# Recognizing an aromatic ridge on a Spo0A C-terminal domain protein

A surface that mixes exposed aromatic rings with charged side chains makes competing demands on a binder, which must cover the rings closely without leaving a charge cut off from both water and a partner. The target here, a sporulation initiation factor Spo0A C-terminal domain-containing protein from Mediterraneibacter, presents such a surface: a helix with a largely nonpolar ridge and a cluster of glutamates at one end.

Target sequence: MILYQTPMAGRIRRLLIQLGATPNYIGYRYLVEAICLSLVDPQNLELITKKIYLEVATTYQTTGSAVERNIRTVLEIIWREQTPMLKKIIGNGIRNRPCISQFIGYICSWIEDGNITVVPMQRPEDEIDEEADFREMVINAKRAWFEYTRTHANPDLKF

Starting minibinder, 84 residues: PSEKEKIKEIKEKLEKLLVDTKELLEEAPDKLVGIKETLLQLIDLIEDMIENIEAIDDADFAQEMFDIVNDIYNLIEQYVKRNQ

All structures and binding outcomes described here come from computation, not measurement.

In the starting model, the binder's second and third helices lie along the target's ridge, from E130 and E131 past F134, V138 and A141 to W145 and Y148. Each mutant is made from, and compared with, the best design so far, called the template.

## E64K and I68R

Together, E64K and I68R in helix 3 leave predicted binding about the same, and the template stays. Binder E64 has a salt bridge to target R13 and a hydrogen bond to target Y4, whereas the lysine finds no steady partner. Position 68 moves from the target's I17 to its A141 as the binder shifts. The original contacts appear dispensable, at least when the binder can resettle.

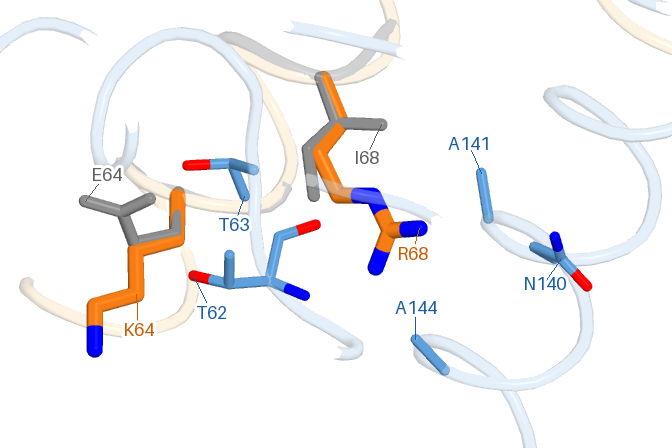
E64K and I68R near target T62, N140 and A141, with the old binder laid onto the new pose, old side chains gray, new ones orange and target residues blue. Dashes in these pictures mark polar contacts in a single prediction; the text counts only contacts that most of the models share.

## I35K

Predicted binding is weaker with I35K in helix 2, and the mutation is dropped. Like the isoleucine, the lysine lies against target E131 and F134, but it forms no salt bridge, and binder Y79 loses its hydrogen bond and packing with E131. The mutant probably pays for an unpaired charge beside a ring and for disturbing a neighbor.

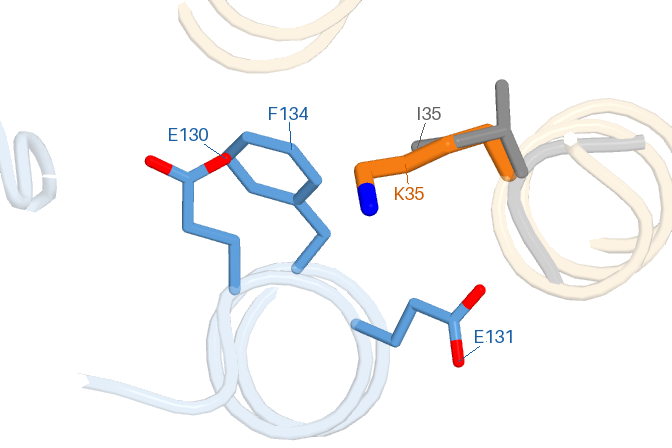
I35K beside target E130, E131 and F134, with the old binder laid onto the new pose.

## I72M and Y79R

The helix 3 pair I72M and Y79R weakens predicted binding and is not kept. The methionine retains target M137 and V138 and reaches A141. The arginine still touches target F134 and forms salt bridges with E127, E130 and E131, while binder L75 parts from target M137. Exposed ion pairs may be poor compensation for an aromatic ring, though either mutation could be responsible.

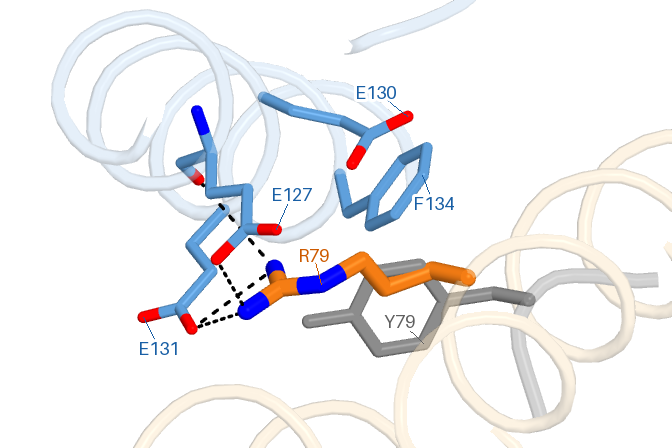
Y79R among target E127, E130, E131 and F134.

## Q41L

Q41L, in helix 2, makes little difference to predicted binding, so the glutamine stays. Its hydrogen bond to target K142 gives way to a leucine contact with target R135. The two interactions may be of similar, modest value.

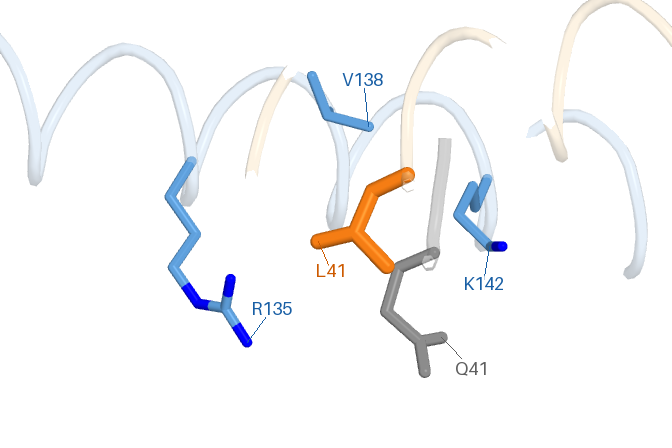
Q41L with target R135, V138 and K142.

## D58N

With D58N, in the loop between helices 2 and 3, predicted binding is essentially unchanged, and the template stands. Both side chains rest against target Y148 and hydrogen-bond to it, which suggests that this contact does not need a charge.

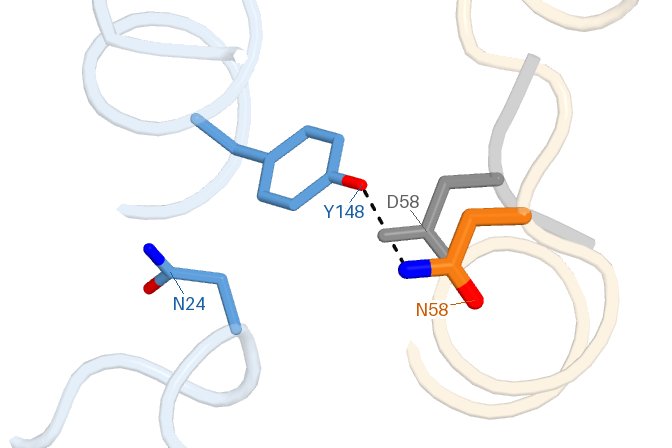
D58N near target N24 and Y148.

## L75F

The helix 3 mutant L75F is level with the template in predicted binding and is not adopted. Leucine touches target F134 and M137, while phenylalanine keeps only F134. Pairing one ring with another brings no evident advantage here.

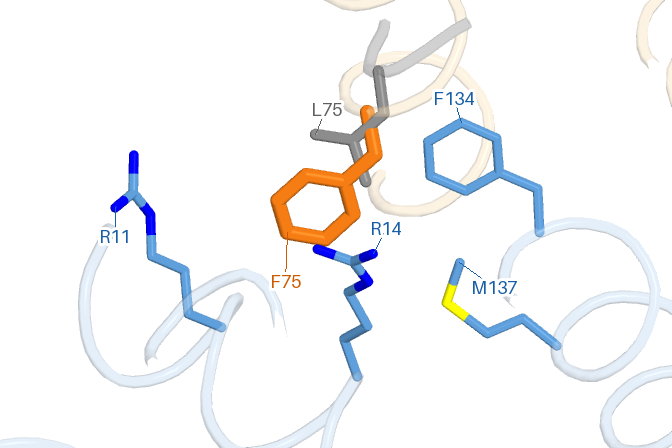
L75F with target R11, R14, F134 and M137.

## F61Q and R82Q

Combining F61Q and R82Q, at opposite ends of helix 3, leaves predicted binding much as it was, and neither is retained. Binder F61 touches target P23, W145 and Y148, but its replacement keeps only Y148. Position 82 loses its salt bridge to target E130. The binder shifts, and new contacts, including a salt bridge from its D67 to target R69, may offset the losses.

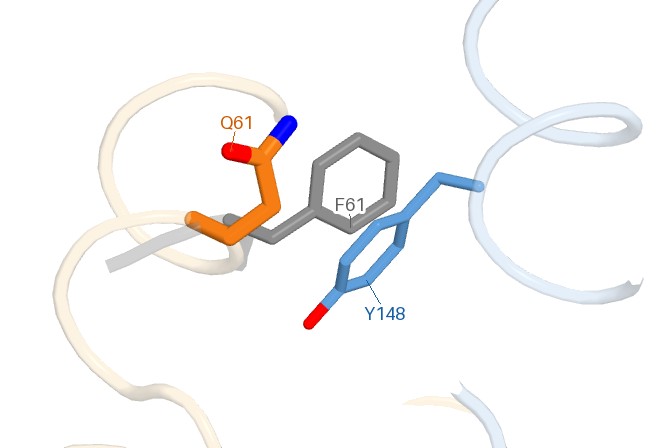
F61Q beside target Y148, with the old binder laid onto the new pose.

## L45Y and E64K

Predicted binding is far weaker when L45Y accompanies E64K, and the mutant is discarded. Binder L45, midway along helix 2, nestles among target A141, K142 and W145. Tyrosine keeps these neighbors and hydrogen-bonds to the A141 backbone, but binder D58, F61 and I68 all lose packing contacts. The lysine pairs with target E81, replacing the glutamate's bridge to R13. Since E64K is tolerated alongside I68R, crowding by the tyrosine is a plausible cause, although it is never tested alone.

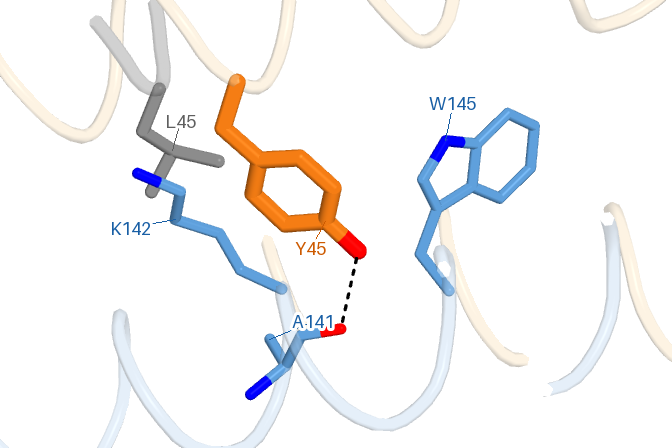
L45Y against target A141, K142 and W145.

## I35R and R82Y

I35R with R82Y gives weaker predicted binding, and the template is unchanged. The new arginine forms salt bridges with target E130 and E131, while position 82 gives up its own bridge to E130 and has no steady contact. Binder Y79 again loses its hold on target E131. The parallel with I35K hints that a long cation at position 35 competes with Y79, though R82Y may share the cost.

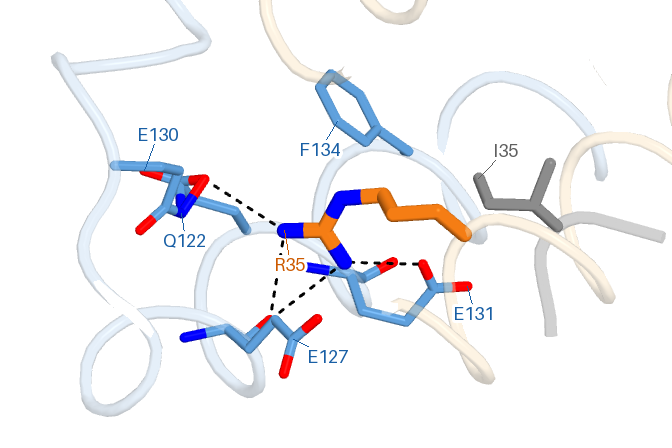
I35R with target E127, E130, E131 and F134.

## F61W

F61W, near the start of helix 3, strengthens predicted binding, and this mutant becomes the template. Tryptophan preserves the phenylalanine's contacts with target P23, W145 and Y148 and extends to I17 and A144. The broader indole probably covers more nonpolar surface, enough to outweigh the lost contact between binder I53 and target W145.

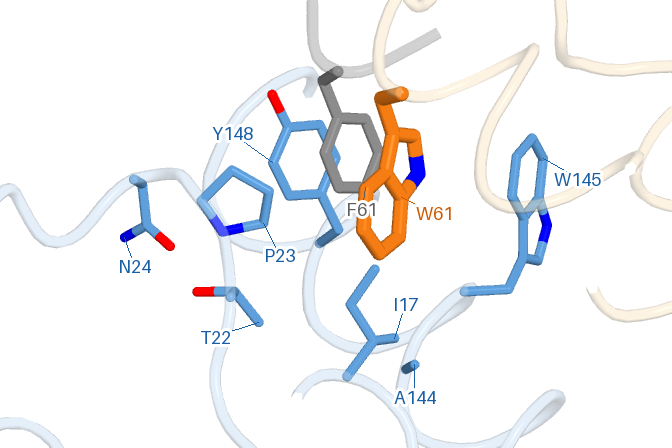
F61W among target I17, P23, A144, W145 and Y148.

## I76Y and Y79H

Much weaker predicted binding follows from I76Y and Y79H in helix 3, and both are dropped. The new tyrosine adds target V138 to the isoleucine's contact with F134. The histidine hydrogen-bonds to target E130 but lets go of E131. On helix 2, binder T38 loses target F134 and V138, and binder Q41 loses target K142. Extra bulk at position 76 may push that helix off the ridge, but the two mutations cannot be separated.

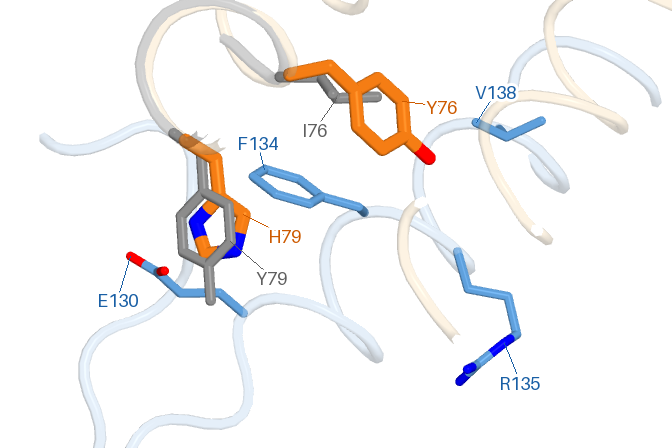
I76Y and Y79H near target E130, F134, R135 and V138, with the old binder laid onto the new pose.

## D48N and D71G

Predicted binding is stronger with D48N in helix 2 and D71G in helix 3, and both join F61W in the template. The asparagine keeps the aspartate's hydrogen bond to target W145 and its contact with F146, and also reaches F159. The glycine gives up a salt bridge to target R14 and only grazes I26 and Y30.

Contacts change elsewhere too. Binder W61 leaves target I17 and P23, binder E64 moves from target R13 to R69, and binder A55 and D67 meet target L157 and A66, respectively. A neutral amide may suit the aromatic surroundings, and removing a side chain may let helix 3 settle against a different patch. Neither mutation can be credited alone.

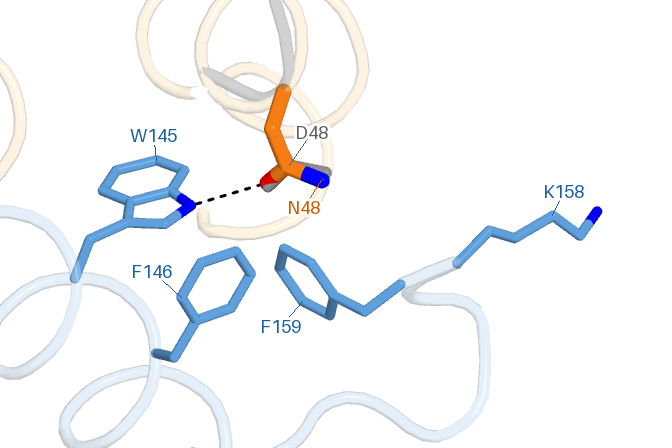
D48N with target W145, F146, K158 and F159, with the old binder laid onto the new pose.

## M49Y

M49Y in helix 2 has no clear effect on predicted binding and is left out. Either side chain lies against target W145. Binder N52 gains contacts with target W145 and L157, while binder N48, D58 and M65 lose interactions, so the changes may roughly cancel.

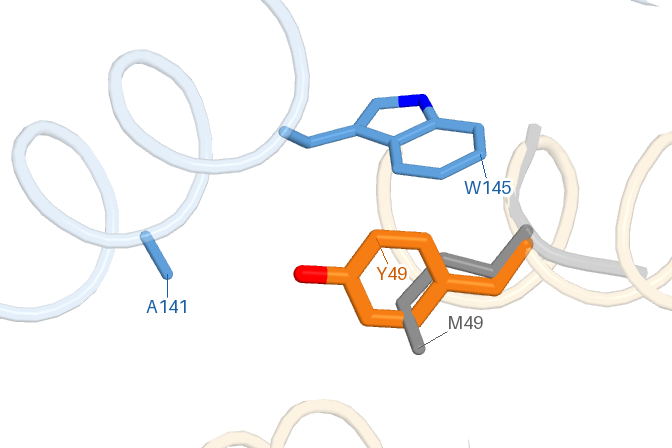
M49Y beside target A141 and W145.

## M65I

The single helix 3 mutation M65I makes predicted binding far weaker, so methionine stays. It spans target A141 and W145, whereas isoleucine reaches only W145, and the hydrogen bond from binder D58 to target Y148 also disappears. Both residues are nonpolar, so shape is the likely issue: a shorter, β-branched chain cannot follow the path of a flexible one.

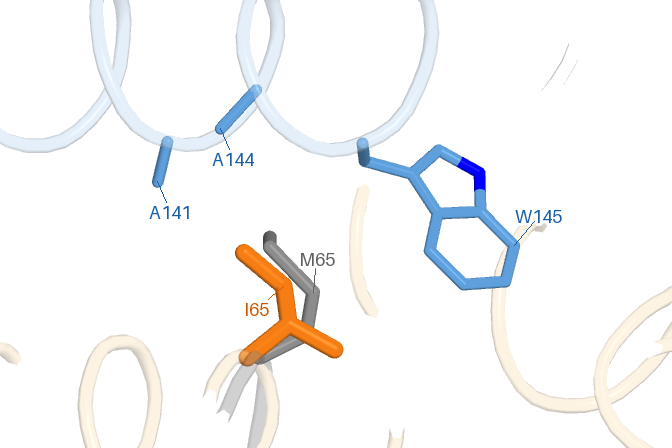
M65I near target A141, A144 and W145, with the old binder laid onto the new pose.

## D67Y

With D67Y, also in helix 3, predicted binding is much weaker, and the template stands. The aspartate sits against target A66 and forms a salt bridge with R69. Tyrosine makes no lasting contact, and binder N48 loses target F159. The ion pair appears to help anchor this template.

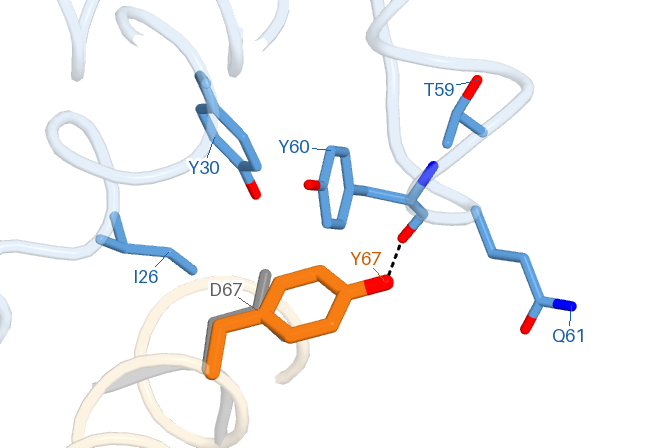
D67Y with target I26, Y30, T59, Y60 and Q61, with the old binder laid onto the new pose.

## Q41L and Q78M

Predicted binding holds about steady with Q41L and Q78M, and neither is carried forward. Position 41 again loses its hydrogen bond to target K142. Late in helix 3, position 78 trades a hydrogen bond to the target's T59 backbone and contact with its Q61 for packing against its I2 and Y60. The bridge from binder D67 to target R69 is lost too, so that bridge alone may not explain the D67Y result.

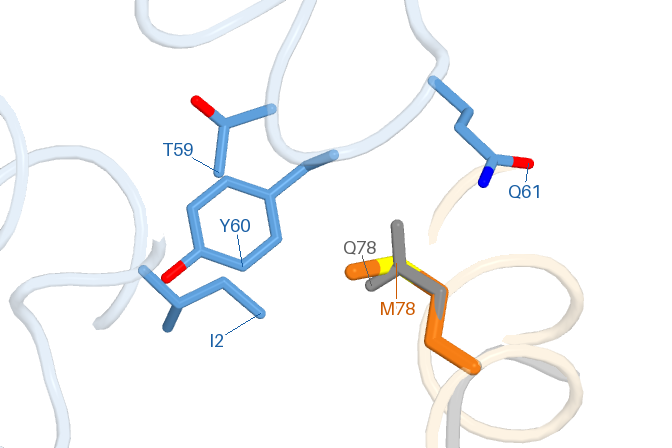
Q78M among target I2, T59, Y60 and Q61.

## M49I and I68R

The mutant carrying M49I and I68R has far weaker predicted binding and is set aside. Position 49 still touches target W145. Binder I68 only brushes the target, but the arginine pairs with target E81 while approaching the like charge of R80. Binder E64 and D67 both lose target R69. Repulsion and rearrangement along helix 3 may explain the result, but I68R is tolerated with E64K in the starting design, so any cost seems to depend on context, and M49I may contribute.

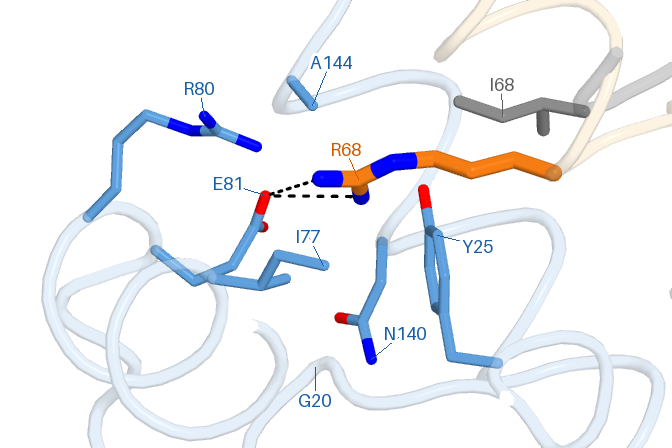
I68R near target Y25, I77, R80 and E81.

## L32I

L32I, in the loop before helix 2, leaves predicted binding about where it was and is not kept. Both isomers make only glancing contact with target E131, and binder I35 loses its contact with that residue at no apparent cost. Position 32 seems peripheral.

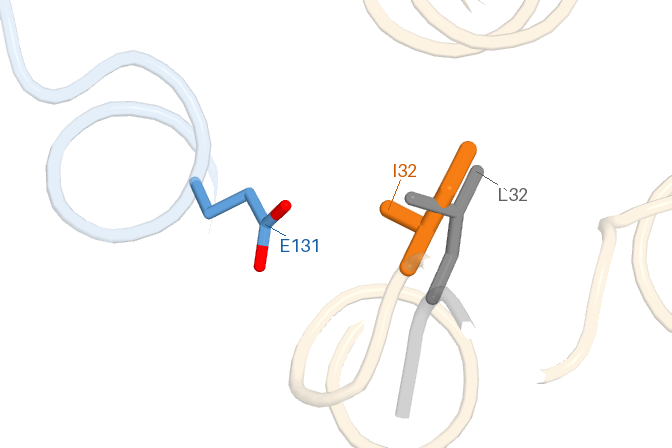
L32I beside target E131.

## The resulting design

The best design overall carries D48N, F61W and D71G. Its predicted binding is far stronger than that of the starting design, and its interface is modelled with confidence.

Final sequence: PSEKEKIKEIKEKLEKLLVDTKELLEEAPDKLVGIKETLLQLIDLIENMIENIEAIDDADWAQEMFDIVNGIYNLIEQYVKRNQ

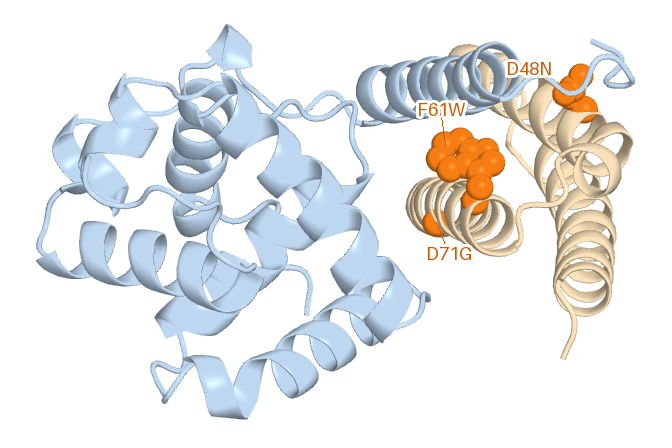
The whole final complex, with the target pale blue, the binder pale orange and the changes D48N, F61W and D71G as orange spheres.

## What the target asks of a binder

The predictions favor a closely fitted nonpolar face along the ridge. Around target A141, W145 and Y148, this means tryptophan at binder position 61, flexible methionine at 65 and probably leucine at 45, while position 49 accepts methionine or tyrosine. Around target F134 and V138, the favored design keeps binder I35, T38, L42, I72, L75 and I76, with Y79 supplying both a ring and a hydrogen bond to target E131.

At the margins, the predictions favor asparagine at binder position 48 together with glycine at 71, and aspartate at 67 facing target R69. Binder positions 32, 41, 58 and 78 tolerate the substitutions tried.

The predictions argue against a cation at binder position 35, isoleucine at 65 and tyrosine at 67. On the less certain evidence of paired mutations, they also discourage tyrosine at 45 or 76, replacing Y79, and arginine at 68 in the final template. Added salt bridges to the target's glutamates bring no predicted gain in these mutants, so preserving the fit around its rings appears to come first.